# Refining a minibinder against the pheromone-binding protein Gp-9-like isoform X1 of Wasmannia auropunctata

Target sequence: MSKTDVQICFNKTNVNLTDLMMMDQLVNDEVQTASINNSALKVSCLFACLLQKKGLMVGTNINVERMKEEMDNKSHLNTKDIAVRNNILDICIDRVKSKTNECDVILKLVLCVIAETKRYHKSIIR

Starting binder: MSEEAKEKFEEFAFLTRLFPGFPLEFAAVLKVLKETSPPTDEEVEFVENYNERLRKVLEEMEKQ

Here is the predicted structure of the unmutated complex.
Amino acid sequence: MSKTDVQICFNKTNVNLTDLMMMDQLVNDEVQTASINNSALKVSCLFACLLQKKGLMVGTNINVERMKEEMDNKSHLNTKDIAVRNNILDICIDRVKSKTNECDVILKLVLCVIAETKRYHKSIIR
Amino acid sequence: MSEEAKEKFEEFAFLTRLFPGFPLEFAAVLKVLKETSPPTDEEVEFVENYNERLRKVLEEMEKQ
Repeated sequence: MSKTDVQICFNKTNVNLTDLMMMDQLVNDEVQTASINNSALKVSCLFACLLQKKGLMVGTNINVERMKEEMDNKSHLNTKDIAVRNNILDICIDRVKSKTNECDVILKLVLCVIAETKRYHKSIIR
Repeated sequence: MSEEAKEKFEEFAFLTRLFPGFPLEFAAVLKVLKETSPPTDEEVEFVENYNERLRKVLEEMEKQ
């Protein structure tokens, strides 16, 4: 991901460091307020912009198979963990595919992935 | 650290192992924003804490 693409997406979305702090709080379930939700949506627009720059997202459609390939290039997961990761992605992509707003797609996708990952993690440590 | 903080770190570590792209992209975005405009002390502390969490996770992943 190039620095220029990140800067272009910042200019389009006006995301700042405080917005990213708010997104981190939402991801961790620490605080839920109107301002956190607004910031999380802005951050999701930023990530939608970045995915579109990479060609991984067109409109509201995410190329799941290319996304899996990109992740395979960046990780050293065993076969079982790859299957789990891919299954979580498939579930969450299916859950968001009816949405018409690309920012909302990304927000709901991120939250779904986090929730499903936490659910799986708890199932294997009990 | 507290039991809650330990649990949150372990959840972050597991998420990063399965989906490293999100924390890595998030950290890259933080770096660009920090370089683009002067951050507040609170924002600096956040960026440093996030990078430390990520550093610890990546270090643990390399031991495996």

The structures and every effect on binding described here come from computer predictions, not from measurements.

## Mutant 1

What happens when the binder's second helix receives E25D?

The change is predicted to impair binding severely. Binder E25 forms a salt bridge with target K54 and rests against target M1, whereas the mutant cannot be placed on the target reliably. Aspartate keeps the charge but is one carbon shorter, so it may fail to reach the lysine. The starting design is kept.

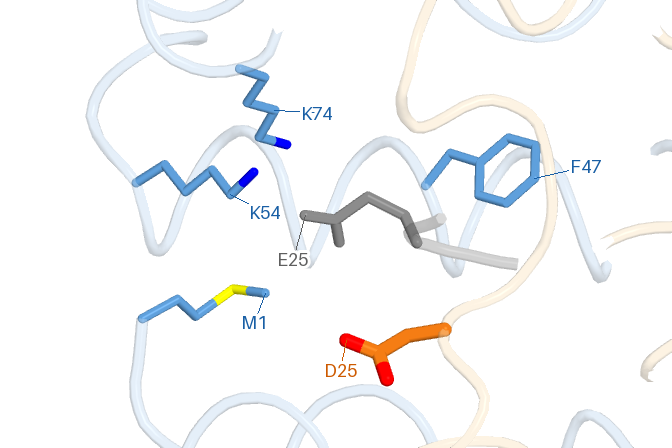
E25D beside target M1, F47, K54 and K74, with the old side chain gray, the new one orange and target residues blue. Each close-up shows one of several predicted models, with close polar atoms joined by dashes; only those that persist from model to model count as bonds in the text.

## Mutant 2

How does E10S, in the first helix, compare with the starting design?

Predicted binding is essentially unchanged. The glutamate only grazes target H121, and the serine makes a hydrogen bond to it. A bond at the interface's edge probably gains little, since water can satisfy the same groups. The change is dropped.

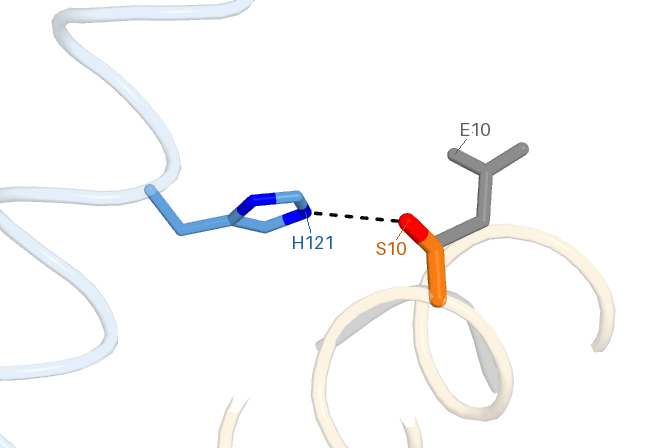
E10S with target H121.

## Mutant 3

What does L33A do in the second helix?

It is predicted to improve binding. The leucine touches target F10, V15, N16, L17 and L20. Alanine retains only F10 and L17, and binder Y50 also loses contact with target D24. The contacts alone do not explain the gain, but leucine may crowd a spot where a methyl group lets the helix settle. L33A becomes the best design so far and the basis for the next mutant.

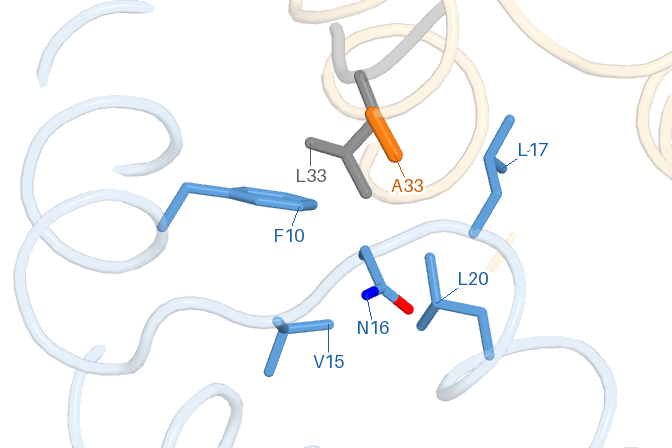
L33A among target F10, V15, N16, L17 and L20.

## Mutant 4

What comes of F14Y+R53E, in the first and third helices?

The pair is predicted to impair binding heavily, and its placement on the target is too uncertain to interpret. Beforehand, binder F14 lies against target T117, Y120, H121 and I124, and binder R53 forms a salt bridge with target D24. The tyrosine hydroxyl may fit poorly, or the glutamate may repel D24, but their effects cannot be separated. Neither is kept.

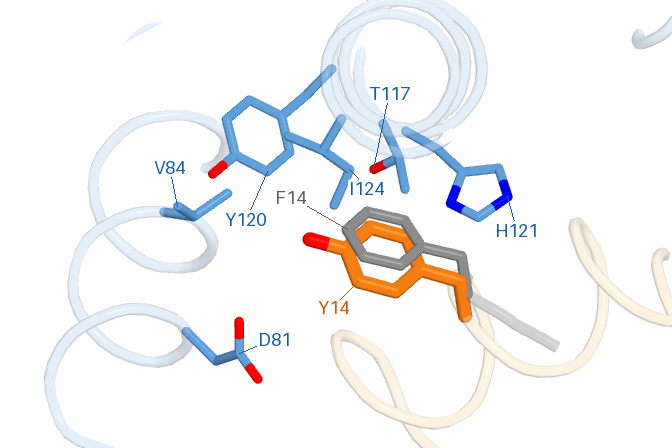
F14Y near target D81, V84, T117, Y120, H121 and I124.

## Mutant 5

How does the second helix respond to V32I?

Binding is predicted to stay about the same. Both side chains contact target V6 and F10, so the extra carbon seems to fit without finding a new partner. Elsewhere, binder F26 picks up target D24 while binder F46 loses target L20. Valine stays.

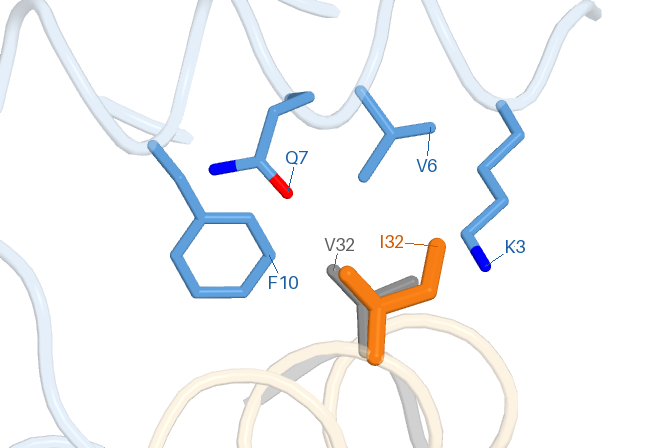
V32I beside target K3, V6, Q7 and F10.

## Mutant 6

What is the effect of T16V, in the first helix?

It makes no appreciable difference to predicted binding. Neither residue has a lasting contact with the target. Binder F26 loses target M23, and the salt bridge from binder R53 to target D24 disappears, which suggests that this bridge is dispensable. T16V is set aside.

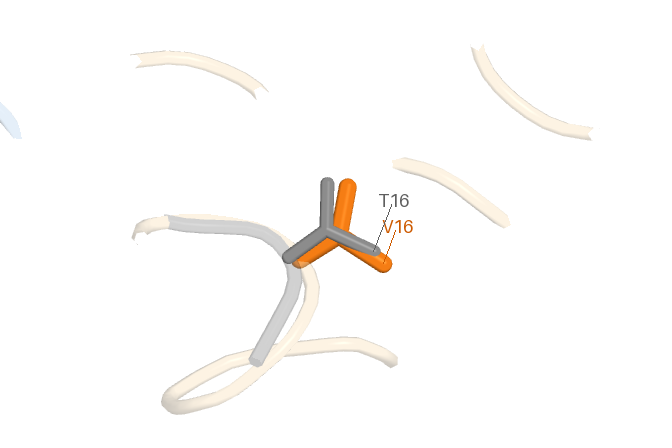
T16V, with no target residue close enough to be drawn.

## Mutant 7

How does R17K fare, late in the first helix?

The mutant is predicted to bind about as well as the best design so far. Lysine preserves the arginine's salt bridge to target D81 and adds contact with target L77, while binder F26 gains target D24. Either long, positive side chain appears to serve, and arginine remains.

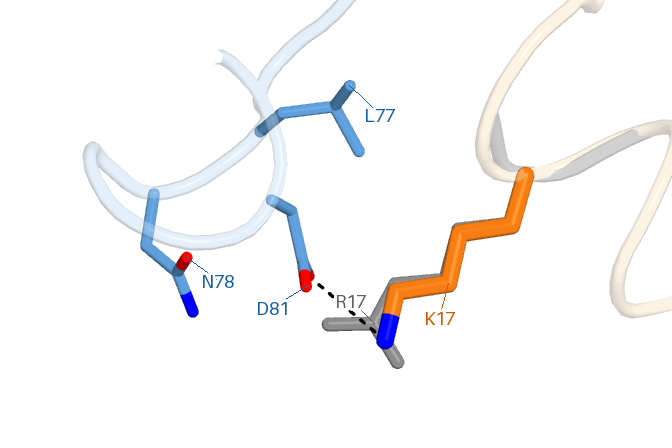
R17K near target L77, N78 and D81.

## Mutant 8

What about R17K+A28K, spanning the first two helices?

Again, predicted binding hardly moves. Binder K17 pairs with target D81 and touches target L77 as before. Binder A28 has no persistent partner, and its replacement merely brushes target M1, probably staying mostly in solvent. Both changes are dropped.

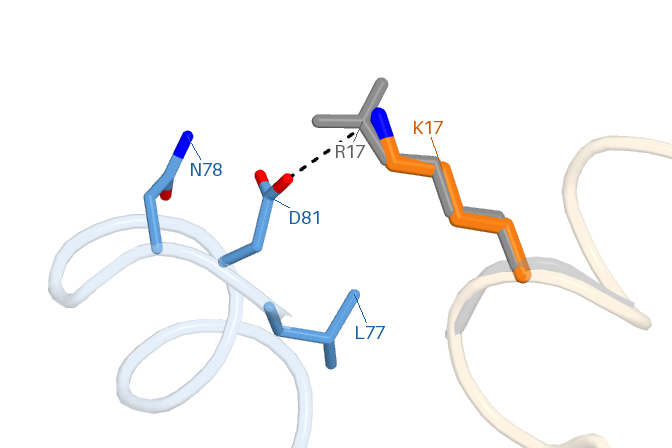
R17K, from R17K+A28K, with target L77, N78 and D81.

## Mutant 9

What follows from A5E+R17K, both in the first helix?

The pair leaves predicted binding much as it was. Binder K17 repeats its contacts with target D81 and L77. Binder position 5 engages the target as neither alanine nor glutamate, so the added charge likely has little to act on. Neither change is adopted.

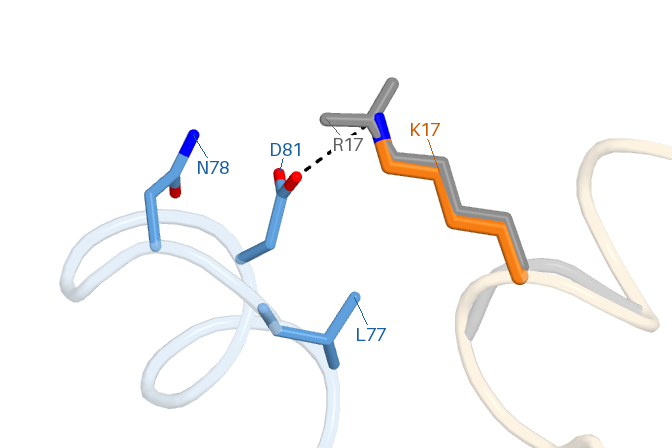
R17K, from A5E+R17K, with target L77, N78 and D81.

## Mutant 10

What does F46V do in the third helix?

This change is predicted to impair binding sharply. The phenylalanine spans target L20, M21 and D24, but valine reaches only M21, and binder E42 loses its own contact with that methionine. Binder F26 and Y50 gain contact with target D24, apparently without compensating. The likely cost is the lost cover over a hydrophobic patch, although valine also suits helices less well. F46 is retained.

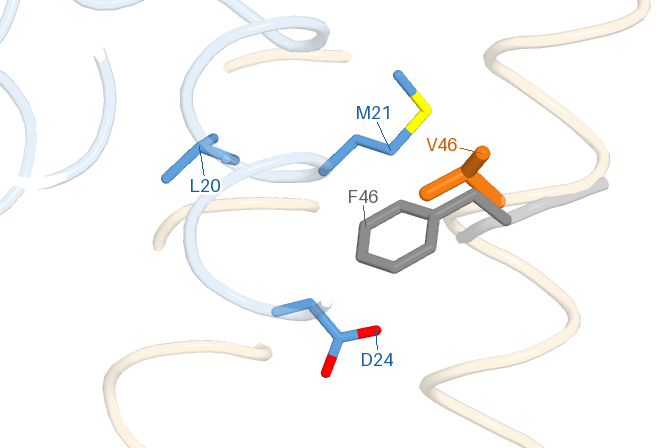
F46V against target L20, M21 and D24.

## Mutant 11

How does E10K+R53H compare with the best design so far?

The two are predicted to bind about equally. Binder position 10 just skims target H121 with either charge. In the third helix, histidine gives up the arginine's salt bridge to target D24, while binder F26 loses target M23 and binder F46 loses target L20. As in mutant 6, the bridge seems to matter little. The pair is not carried forward.

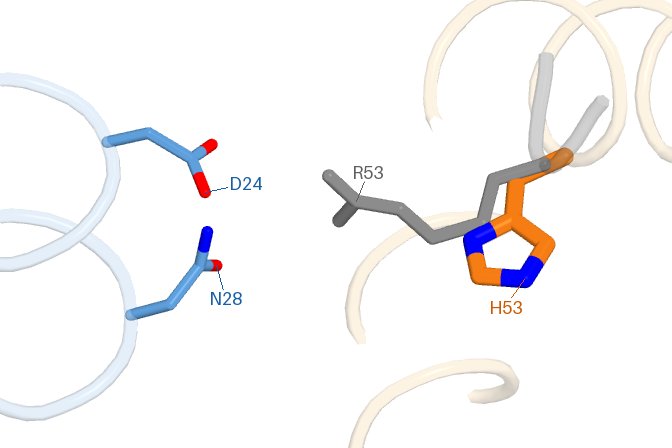
R53H near target D24 and N28.

## Mutant 12

What happens to the first helix with E10Q+L15K?

Together they are predicted to impair binding greatly, and the binder shifts on the target. Binder L15 sits against target I114 and T117, whereas the lysine forms a salt bridge with target D81. Binder Q10 makes a hydrogen bond to target N28 instead of grazing H121. Binder E11 loses target K118 and binder F14 loses target T117 and Y120, while binder M1, K8 and F9 find new partners.

Position 10 has tolerated serine and lysine, so a charge in the leucine's hydrophobic site is the likelier cause, though it is not tested alone. Both changes are discarded.

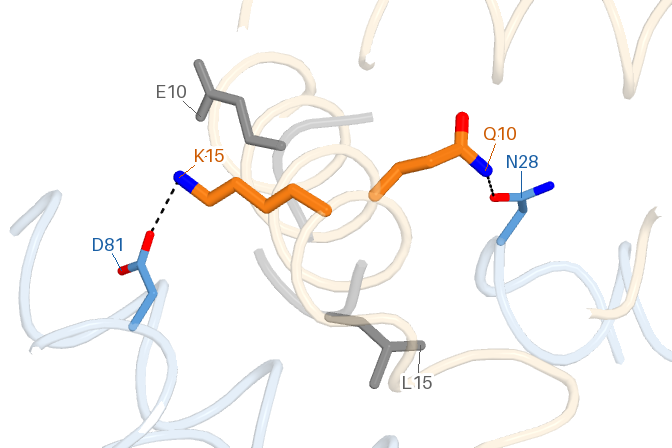
L15K and E10Q with target N28 and D81, the old binder laid onto the new pose.

## Mutant 13

What results from F14L+L18Y, a turn apart in the first helix?

Predicted binding holds roughly steady. At binder position 14, leucine keeps target T117 and H121 but gives up Y120 and I124. At position 18, tyrosine keeps target L77 and D81, adds V84, R85 and Y120, and forms a hydrogen bond to D81. Binder E11 gains target H121, and binder L15 loses target T117. The larger residue may offset the smaller, but neither is isolated. The best design so far stands.

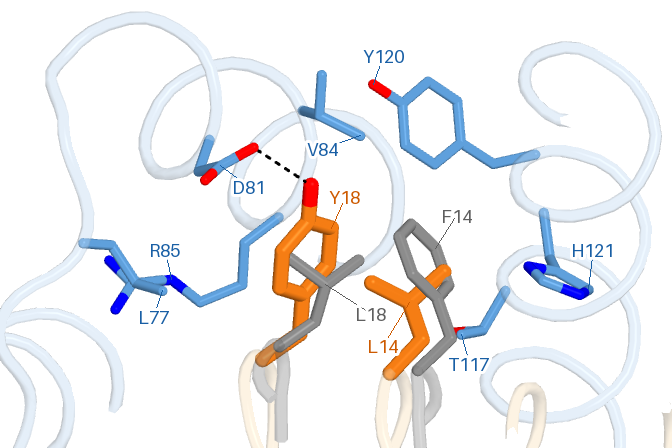
L18Y and F14L among target L77, D81, V84, R85, T117, Y120 and H121.

## Mutant 14

How does L30V+A33F fare in the second helix?

A large impairment of binding is predicted. Binder position 30 touches target L20 with either residue. Phenylalanine at 33 adds target V15, N16 and L20 to the alanine's F10 and L17, restoring the original leucine's partners. Binder E43 loses target M21, binder Y50 regains target D24, and binder E11 forms a salt bridge with target K118.

Crowding at position 33 would fit both this result and mutant 3, although L30V may contribute. The pair is dropped.

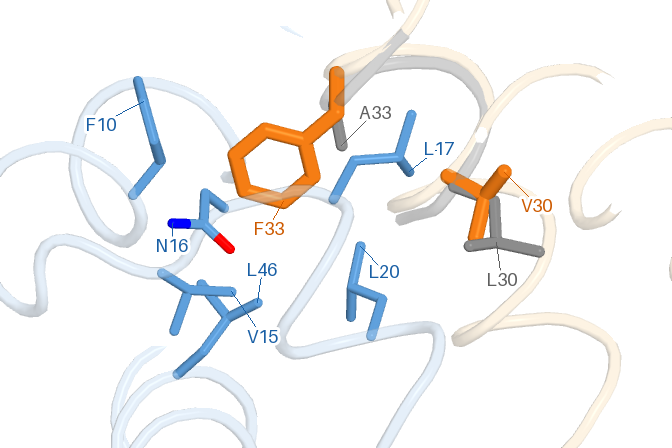
A33F and L30V with target F10, V15, N16, L17, L20 and L46.

## Mutant 15

What do G21P+T36L do at opposite ends of the second helix?

The combination is predicted to improve binding. Glycine has no stable partner, while proline meets target M71, and neighboring binder P20 gains target S75. Threonine scarcely reaches target Q7, while leucine rests against target F10. Both changes add nonpolar contact, and proline may also stiffen the helix's first turn, but neither can be credited alone. Both join L33A in the best design so far.

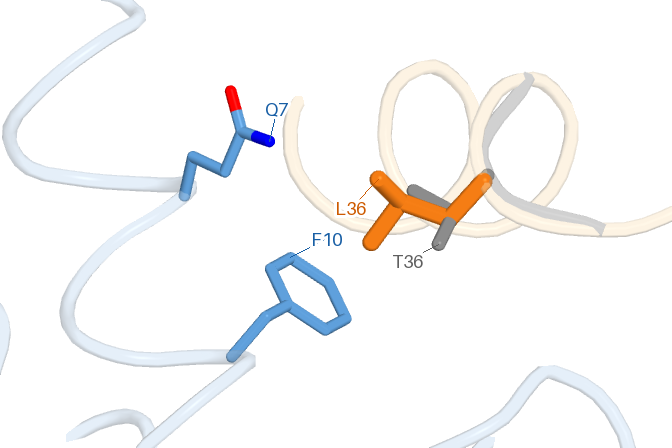
T36L beside target Q7 and F10.

## Mutant 16

What is the effect of L30A, midway along the second helix?

Little or no change in binding is predicted. The leucine leans on target L20, whereas alanine only brushes target L17 and L20. Binder K34 gains target L17, and binder P20 loses target S75. Bulk seems unnecessary here, which points tentatively to A33F as the problem in mutant 14. L30 stays.

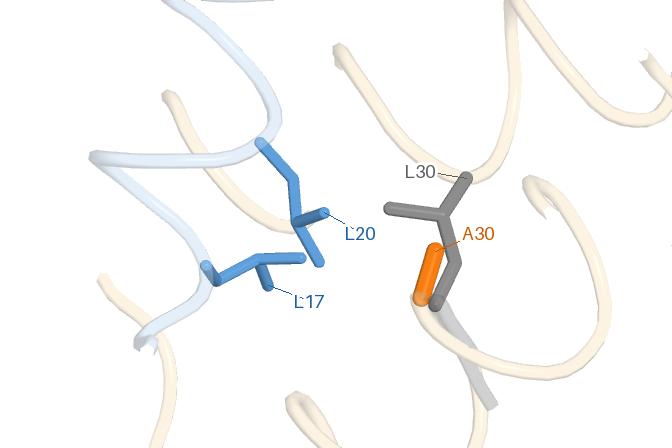
L30A near target L17 and L20.

## Mutant 17

What comes of L15G+V32I, in the first and second helices?

This mutant is predicted to impair binding drastically, with the binder changing position. Glycine loses the leucine's contacts with target I114 and T117, while isoleucine adds target K3 to V6 and F10. Binder E11 loses target K118 and binder F14 loses target Y120 and I124, as binder F19, F22 and M61 acquire new partners.

V32I alone was neutral in an earlier design, so L15G is the probable cause. As in mutant 12, a hydrophobic anchor is removed, and glycine may also loosen the helix. Neither change is kept.

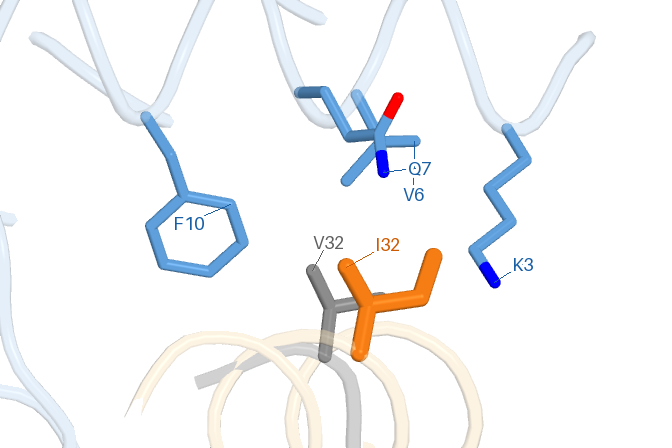
V32I, from L15G+V32I, with target K3, V6, Q7 and F10.

## Mutant 18

How does R17K fare now that G21P+T36L is in place?

It is predicted to leave binding about level. Lysine again keeps the salt bridge to target D81 and adds target L77, while binder P20 loses target S75. The two positive residues still look interchangeable, and arginine is kept.

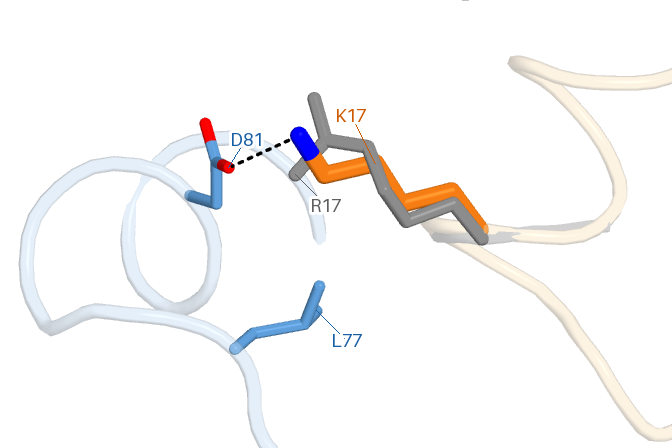
R17K with target L77 and D81.

## What this target wants from a binder

The best design overall is mutant 15, which carries G21P+L33A+T36L and is predicted to bind better than the starting design, with a confidently modelled interface.

Final binder: MSEEAKEKFEEFAFLTRLFPPFPLEFAAVLKVAKELSPPTDEEVEFVENYNERLRKVLEEMEKQ

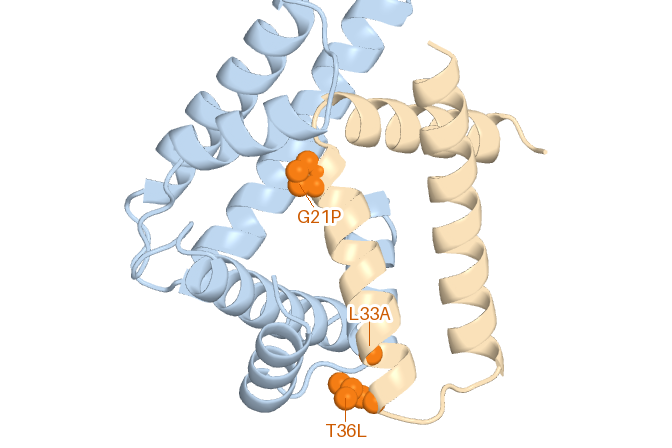
The final complex, with the target pale blue, the binder pale orange and side chains that differ from the start as orange spheres.

The predictions favor hydrophobic anchors in the binder: leucine at 15 against target I114 and T117, and phenylalanine at 46 over target L20 and M21. Binder F19, F22, F26 and V29 also line the interface, between them meeting target residues such as F47, I88 and V113, but their importance is untested. Binder F14 and L18 can be replaced together by leucine and tyrosine.

Along the second helix, the predictions favor a small residue at 33, facing target F10 and L17, and the combination of proline at 21 by target M71 with leucine at 36 by target F10. Position 32 accepts valine or isoleucine, and position 30 leucine or alanine.

Among charged residues, they favor a full-length glutamate at 25 for target K54, and accept arginine or lysine at 17 for target D81. The bridge from binder R53 to target D24 appears optional, and the changes tried at 5, 16 and 28 make little difference.

The predictions argue against shortening E25, shrinking F46, placing lysine or glycine at 15, adding bulk at 33 and combining F14Y with R53E. Extra contacts are no guarantee of better predicted binding, since fit seems to matter more.